Side-chain swaps in a nanobody against a DUF1320 domain-containing protein

The target was a DUF1320 domain-containing protein from Flavobacteriaceae: MAINFQFITKDDLETRVFEQFIDESEQEDIEATEAIEKQAIALVKSKLRKRFDVGIIFSDAPYEGRDLIIWAITGIVTYRLVRRNAARKVPSDFVKEYDEVKEWLNAVRDGKENPELPLPEEVEQKLVNWGNSTNQDLYNY

The starting nanobody, numbered sequentially along its chain, was: QVQLQESGGGLVQAGGSLRLSCAASGSTSGIGSMGWYRQAPGKQREFVAISGTILIQYAGSVKGRFTISRDNAKNTVYLQMNSLEPEDTAVYYCNVFKRSTFYWGQGTQVTVSA

A model of the two together, with the target as the first chain:
Amino acid sequence: MAINFQFITKDDLETRVFEQFIDESEQEDIEATEAIEKQAIALVKSKLRKRFDVGIIFSDAPYEGRDLIIWAITGIVTYRLVRRNAARKVPSDFVKEYDEVKEWLNAVRDGKENPELPLPEEVEQKLVNWGNSTNQDLYNY
Amino acid sequence: QVQLQESGGGLVQAGGSLRLSCAASGSTSGIGSMGWYRQAPGKQREFVAISGTILIQYAGSVKGRFTISRDNAKNTVYLQMNSLEPEDTAVYYCNVFKRSTFYWGQGTQVTVSA
């Protein structure tokens, strides 16, 4: 049976260095691998839900920052896959990538980075009703 | 703090190539991700490419045509842009993430003529 990811694709995970770890992880438990993505999605939702519409973020809808969310999800998923199936300690580069992604998500949560991600409908409506440029700028800070 | 200097922009005909560079200087230890964004007139800044420690990601519109790479000894990130289209015309900004802080370059203009 092929792995059925909810958000990312197998191509999103593949790098020359990483393919070996992906193949090893898939041999043992498809359902556990799919659960790791679900957990990664839940973590990202928990970081972003106060500022952004996480329902649209994890939909099939196009938006400018979607590939950054893919980068964040793949960073979490690759770390957890390697950790779950590694015979030895997780290589430090995977740990560093995971830490970088978490720090990035925290910075986005805290308004230190403002990627182009879908805003909640309520926020969009208020910005339109009160004026266009200045109210949208205030929300980003 | 980190200072970023971009270079390599210019005017090129459609189908052509350019290579952008961004050198980081100052307090460069602990640099995490390095990336590229672009902004066309009248549009919002959009993501182009990012290189973390292991993983690279591209915007869908540039995947297969653009390649990000890094020279960590020089603290420099590159963007090789091939098969350029008029829609790629924009100011390209280098971005570096270090210890929860984002640093941005001044931008370099890329203009692709038909």

Every gain, loss or lack of change in binding described here, like every structure, was computed rather than measured.

The first step, L55Q in the binder's CDR2, was predicted to weaken binding greatly. L55 had rested against target T74 and E97, with its backbone hydrogen-bonded to E97. The glutamine variant could not be placed reliably on the target, so a poor fit for a long polar side chain was only a possible explanation.

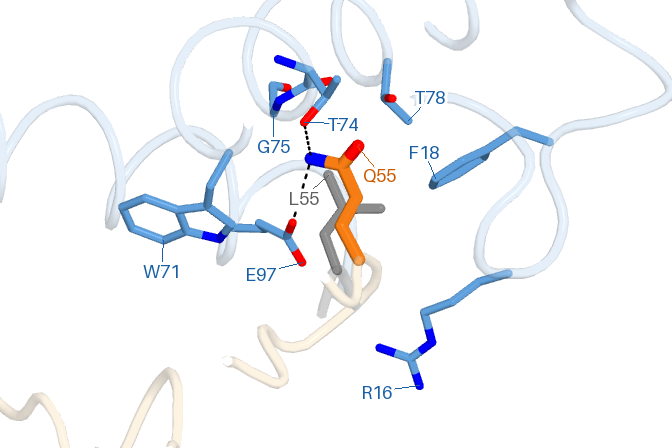
L55Q near target W71, T74 and E97, with the old side chain gray, the new one orange and target residues blue. Throughout, dashed lines are the polar contacts of just the one model drawn; the discussion ignores those that don't recur across predictions.

A large predicted weakening followed I54F. Binder I54 had lain against target D93, F94 and E97, and its backbone also bonded to E97. No dependable pose emerged with phenylalanine. Since both side chains are hydrophobic, size or shape probably mattered here.

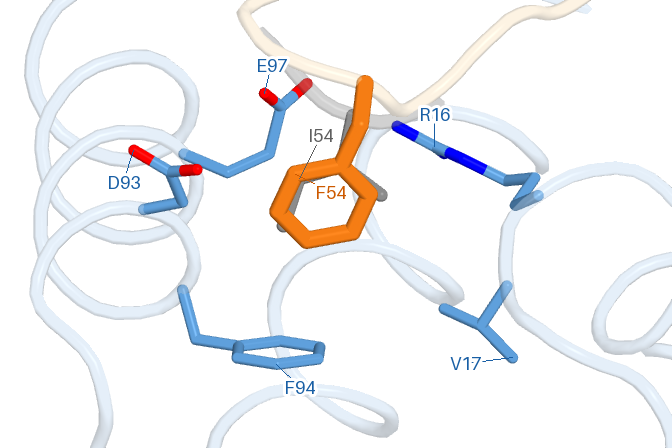
I54F among target D93, F94 and E97.

Together, S33P and L55T were predicted to strengthen binding. In CDR1, S33 had only grazed target W71, whereas proline sat against W71 and E100. Binder T55 kept leucine's contacts and added hydrogen bonds to target W71 and E97. A proline ring can pack well on tryptophan, and threonine offers a hydroxyl on a much shorter side chain than glutamine's, so either swap could have helped. Both entered the parent sequence.

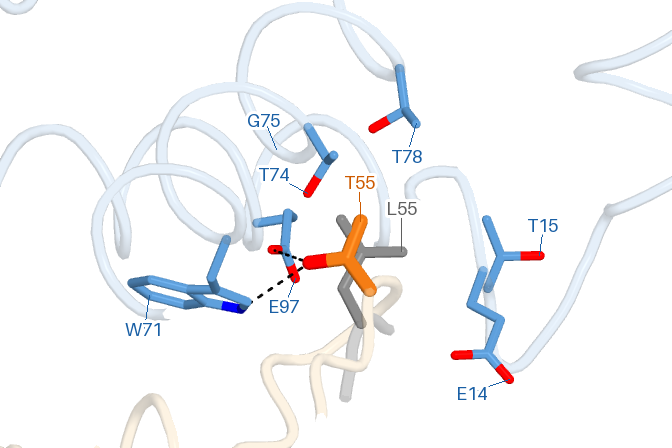
L55T beside target W71, T74 and E97.

S100V, in CDR3, was predicted to weaken binding sharply. The serine had made only glancing contact with target E103, A107 and K112, and the valine variant had no trustworthy placement. Those sparse contacts did not explain so large a loss.

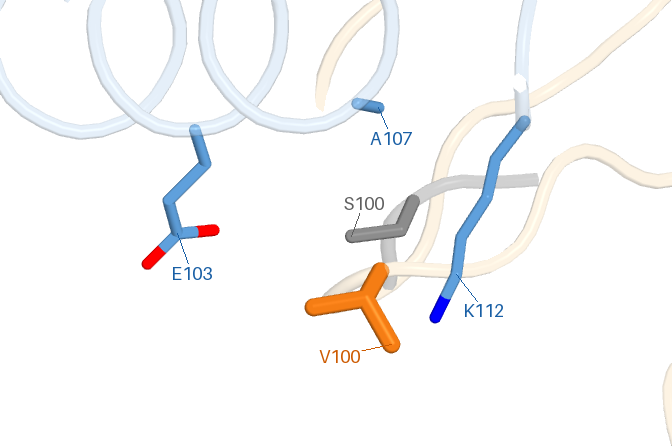
S100V near target E103, A107 and K112.

The next step paired G32Q with Y58F, and predicted binding became much weaker. Binder G32 had just reached target E100, while binder Y58 had skimmed target D67. The resulting complex was too uncertain to interpret, and the effects of the two swaps could not be separated.

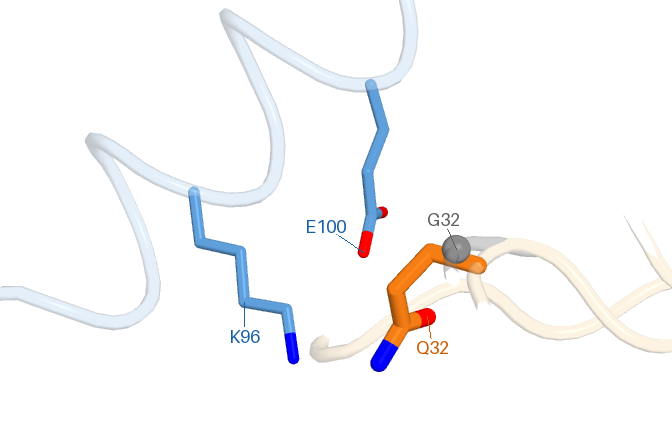
G32Q, laid onto the parent's pose, near target K96 and E100.

I54P was predicted to weaken binding severely. Proline lacks the backbone NH that probably formed the hydrogen bond to target E97, and its ring could have distorted the loop that held isoleucine against target D93 and F94. No reliable pose was available to confirm either idea.

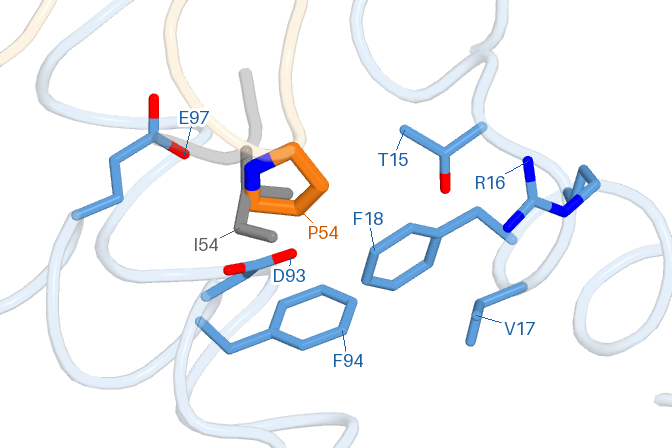
I54P with target F18, D93, F94 and E97.

With I54G, binding was again predicted to be far weaker, and the binder's position was unresolved. Glycine keeps the backbone NH but removes the side chain that met target D93, F94 and E97. Alongside phenylalanine and proline, it suggested that this site needed isoleucine's particular branched shape.

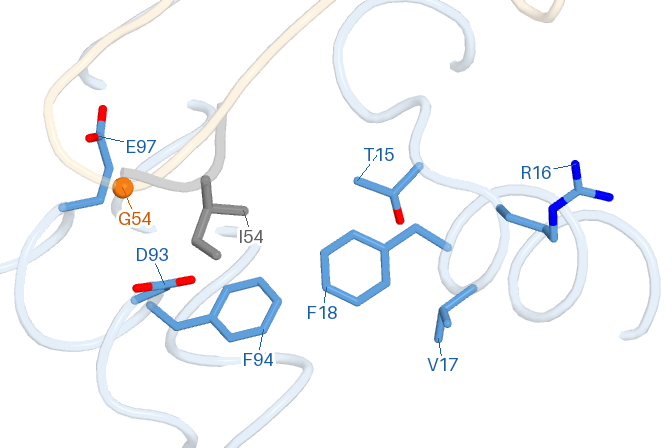
I54G facing target F18, D93, F94 and E97.

The swap G32R was expected to weaken binding greatly. Glycine had sat at the edge of target E100, where a positive charge might seem useful, yet arginine yielded no credible complex. CDR1 may have needed glycine's small size or unusual backbone freedom more than another charge pair.

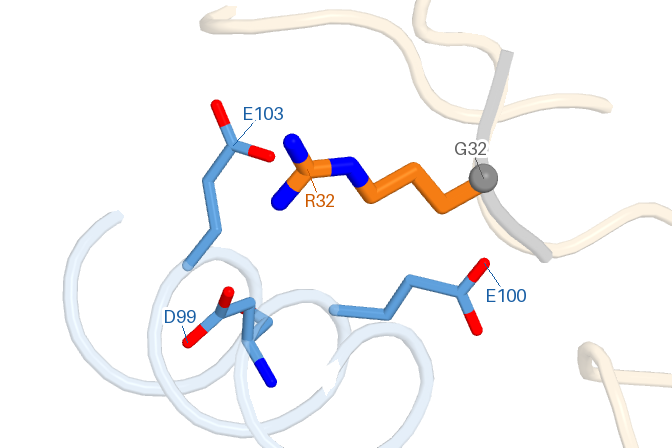
G32R, overlaid on the parent's pose, near target D99, E100 and E103.

G52S, in CDR2, was predicted to strengthen binding and joined the parent sequence. Glycine had only brushed target W71, E97 and E100, while serine hydrogen-bonded to E97, a natural pairing of hydroxyl and carboxylate. Elsewhere, the backbone of binder I31 gained a bond to target K96, and framework Y37 bonded to and leaned on target D67. These gains apparently outweighed the loss of binder I50's packing on target W71 and of hydrogen bonds from binder T53 and T55 to target E100 and W71, respectively.

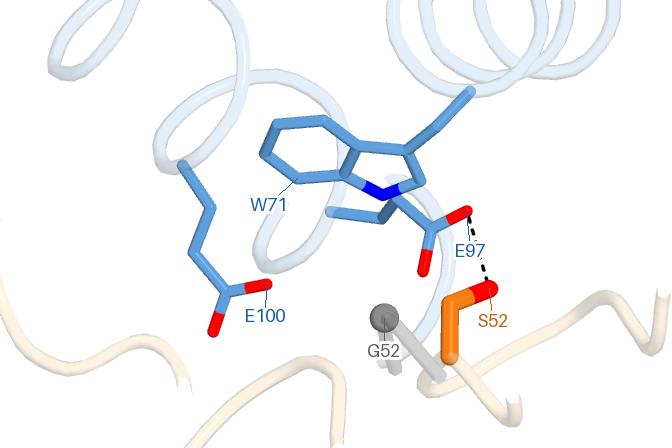
G52S beside target W71, E97 and E100.

Combining I54N and F102Y weakened predicted binding by a wide margin. Binder I54 had nestled among target T78, D93, F94 and E97, and binder F102 against target L68, W71 and W104. Both swaps made hydrophobic contact residues more polar, a plausible cost, but the variant had no reliable pose and neither swap could be blamed alone.

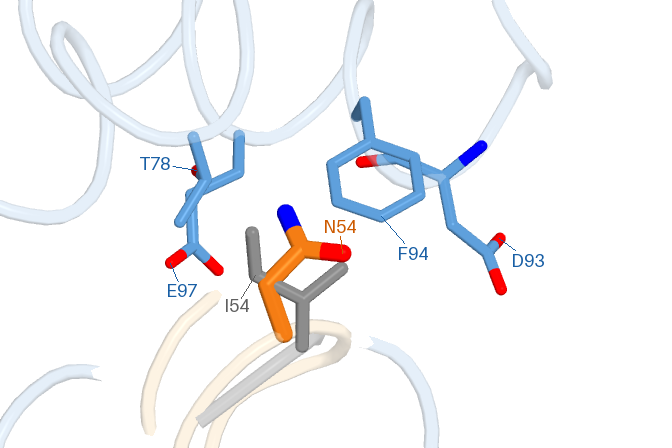
I54N, laid onto the parent's pose, among target T78, D93, F94 and E97.

F97L with T101I was predicted to leave binding about the same. Binder F97 had contacted target E100 and W104, whereas leucine met W71 instead. Binder I101 pressed against target E113, which threonine had scarcely reached, and binder S100 gained a hydrogen bond to the backbone of target E103. The rearranged contacts brought no clear benefit, and neither swap was kept.

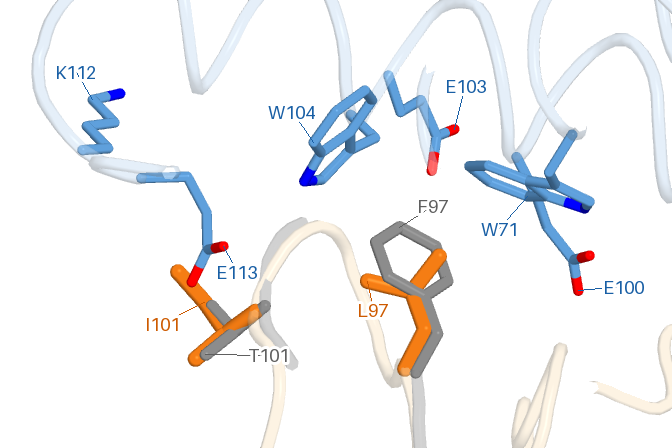
F97L and T101I near target W71, E100, W104 and E113.

T101H made essentially no difference to predicted binding. Histidine lay against target E113 and hydrogen-bonded to it, but the neighboring binder F102 lost its backbone bond to that same residue. One bond may simply have replaced another. Despite added contacts from binder Q57 and S100, the parent sequence retained threonine.

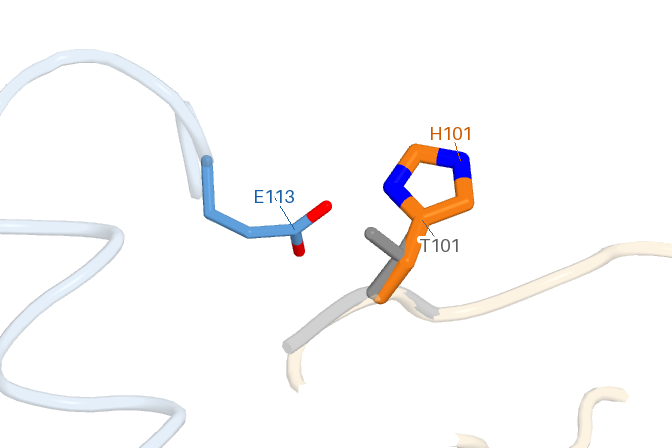
T101H beside target E113.

R99S, in CDR3, was predicted to strengthen binding and was carried forward. Neither arginine nor serine made more than slight contact with target E103, so the arginine had not been supplying a steady salt bridge. A hydrogen bond appeared elsewhere, between binder Q57 and the backbone of target D67. That bond had also appeared with the neutral T101H, leaving the gain without a clear explanation in the contacts.

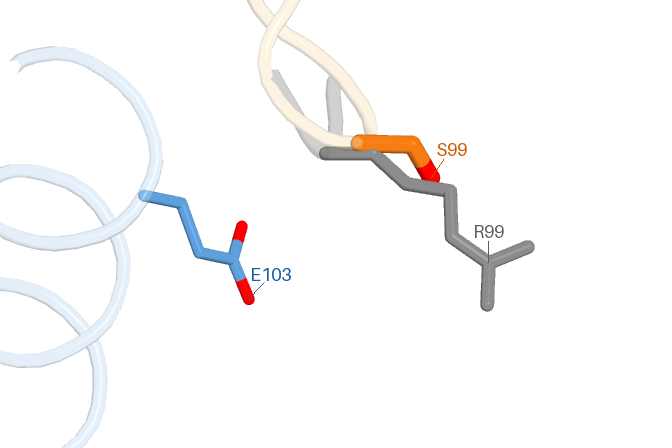
R99S near target E103.

S52A was predicted to weaken binding substantially. Alanine touched target W71 but could not replace serine's hydrogen bond to target E97. Binder I31 lost its bond to target K96, and framework R45 its salt bridge with target E64. Hydrogen bonds gained by binder T53 and T55 did not compensate. With serine outperforming both glycine and alanine, its hydroxyl was the likely source of the advantage.

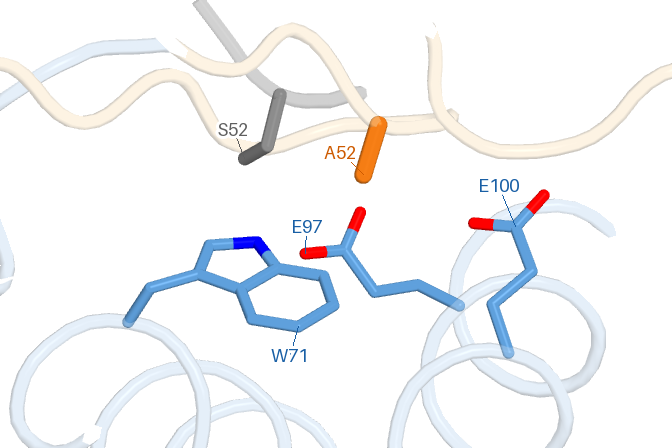
S52A among target W71, E97 and E100.

On its own, F97L was predicted to weaken binding. Leucine contacted target W71 and W104 but gave up phenylalanine's contact with E100. Binder S100 again bonded to the backbone of target E103, while binder Q57 lost its bond to target D67. The broader aromatic ring probably covered this surface better. T101I might have offset that cost in the earlier pair, although the parent sequence had since changed at position 99.

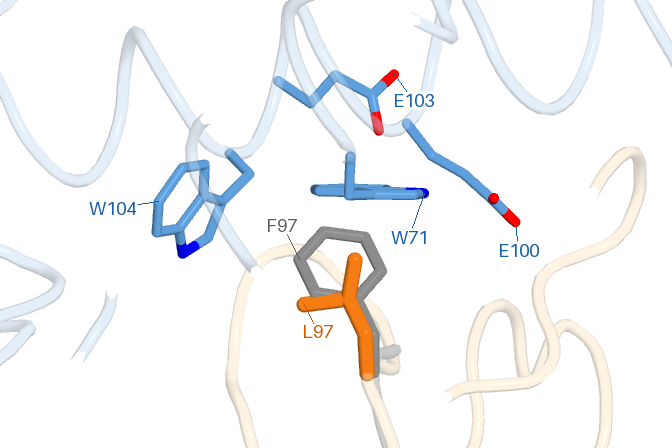
F97L with target W71, E100, E103 and W104.

A step joining G32Y and T53N left binding predicted to be far weaker. Binder G32 had lain at the fringe of target K96 and E100. Binder T53 had touched target D93 and hydrogen-bonded to K96 and, through its own backbone, to E97. The variant gave no dependable structure. Its loss matched the other replacements of G32, though T53N could also have contributed.

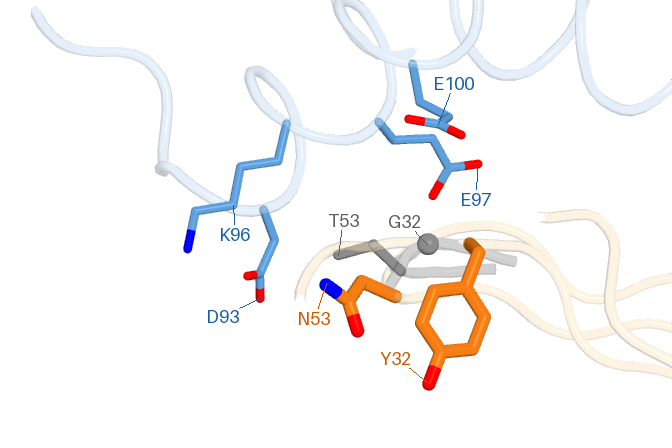
T53N and G32Y near target D93, K96, E97 and E100.

T53R plus F102V was predicted to weaken binding greatly. Binder R53 formed a salt bridge with target E100, but traded threonine's hydrogen bond to target K96 for a close approach between positive charges. Binder V102 lost phenylalanine's packing against target L68, W71 and W104, along with the backbone bond to E113. Repulsion, the uncovered hydrophobic patch or both could have outweighed the new salt bridge.

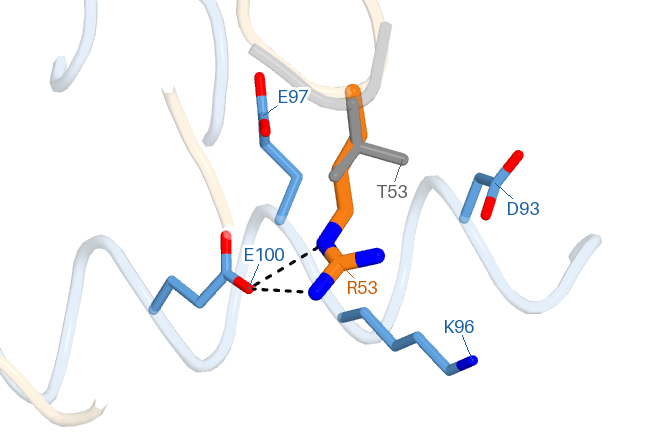
T53R among target D93, K96, E97 and E100.

For I56V with F102L, the prediction was much weaker binding, and no pose could be trusted. Binder I56 had made no lasting target contact, while binder F102 had covered target L68, W71 and W104. Loss of the aromatic ring was therefore the more obvious suspect, but an effect of I56V on the shape of CDR2 could not be excluded.

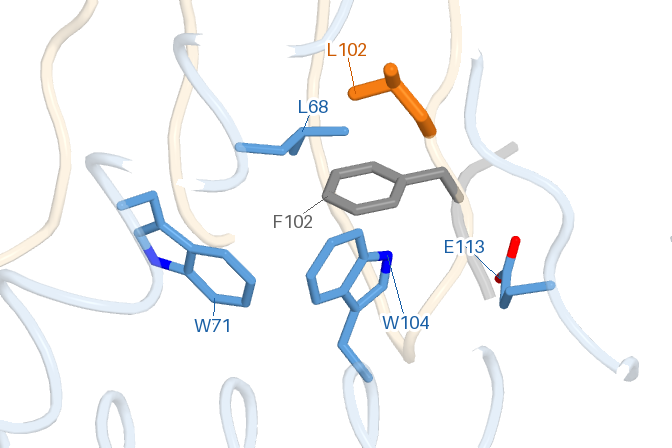
F102L beside target L68, W71, W104 and E113.

The best design carried S33P, G52S, L55T and R99S. It was predicted to bind much more strongly than the starting nanobody, with moderate confidence in the modelled interface.

Its sequence was: QVQLQESGGGLVQAGGSLRLSCAASGSTSGIGPMGWYRQAPGKQREFVAISSTITIQYAGSVKGRFTISRDNAKNTVYLQMNSLEPEDTAVYYCNVFKSSTFYWGQGTQVTVSA

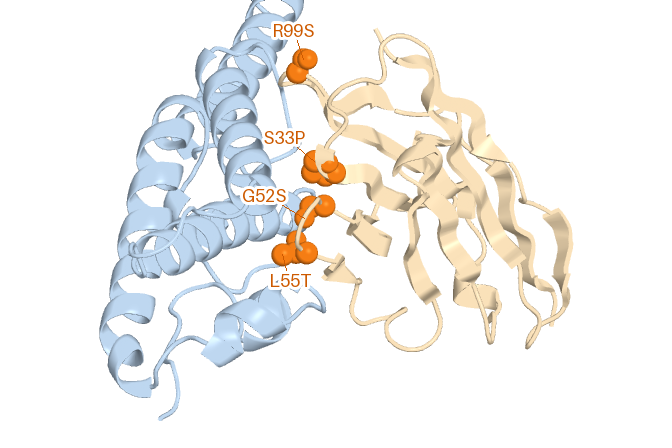
The whole final complex, with the target pale blue, the binder pale orange and the side chains that differ from the start as orange spheres.

Overall, the predictions favored compact hydrogen-bonding side chains around target E97 and rings against target W71 and W104. In the binder's CDR2, the clearest preferences were serine at 52, offering a hydroxyl to target E97, and isoleucine at 54, fitting against target T78 and F94. Between them, binder T53 bonded to target K96. On the tryptophan patch, binder F97 was preferred to leucine and binder P33 met target W71, although P33 and T55 were supported only as a pair. Binder F102 also appeared important there, but was never changed alone. Binder Y37, F47 and Q57 held target D67, and binder R45 and K63 formed salt bridges with target E64 and D11, respectively; none of these was tested by a swap.

The predictions also favored keeping binder G32, S99 and S100 small, even though they hardly met the target. They argued against glutamine at 55, reshaping I54 or removing the hydroxyl at 52. They also gave no support to placing arginine simply because acidic residues were nearby, since designs with it at 32, 53 or 99 fared worse than their counterparts without it.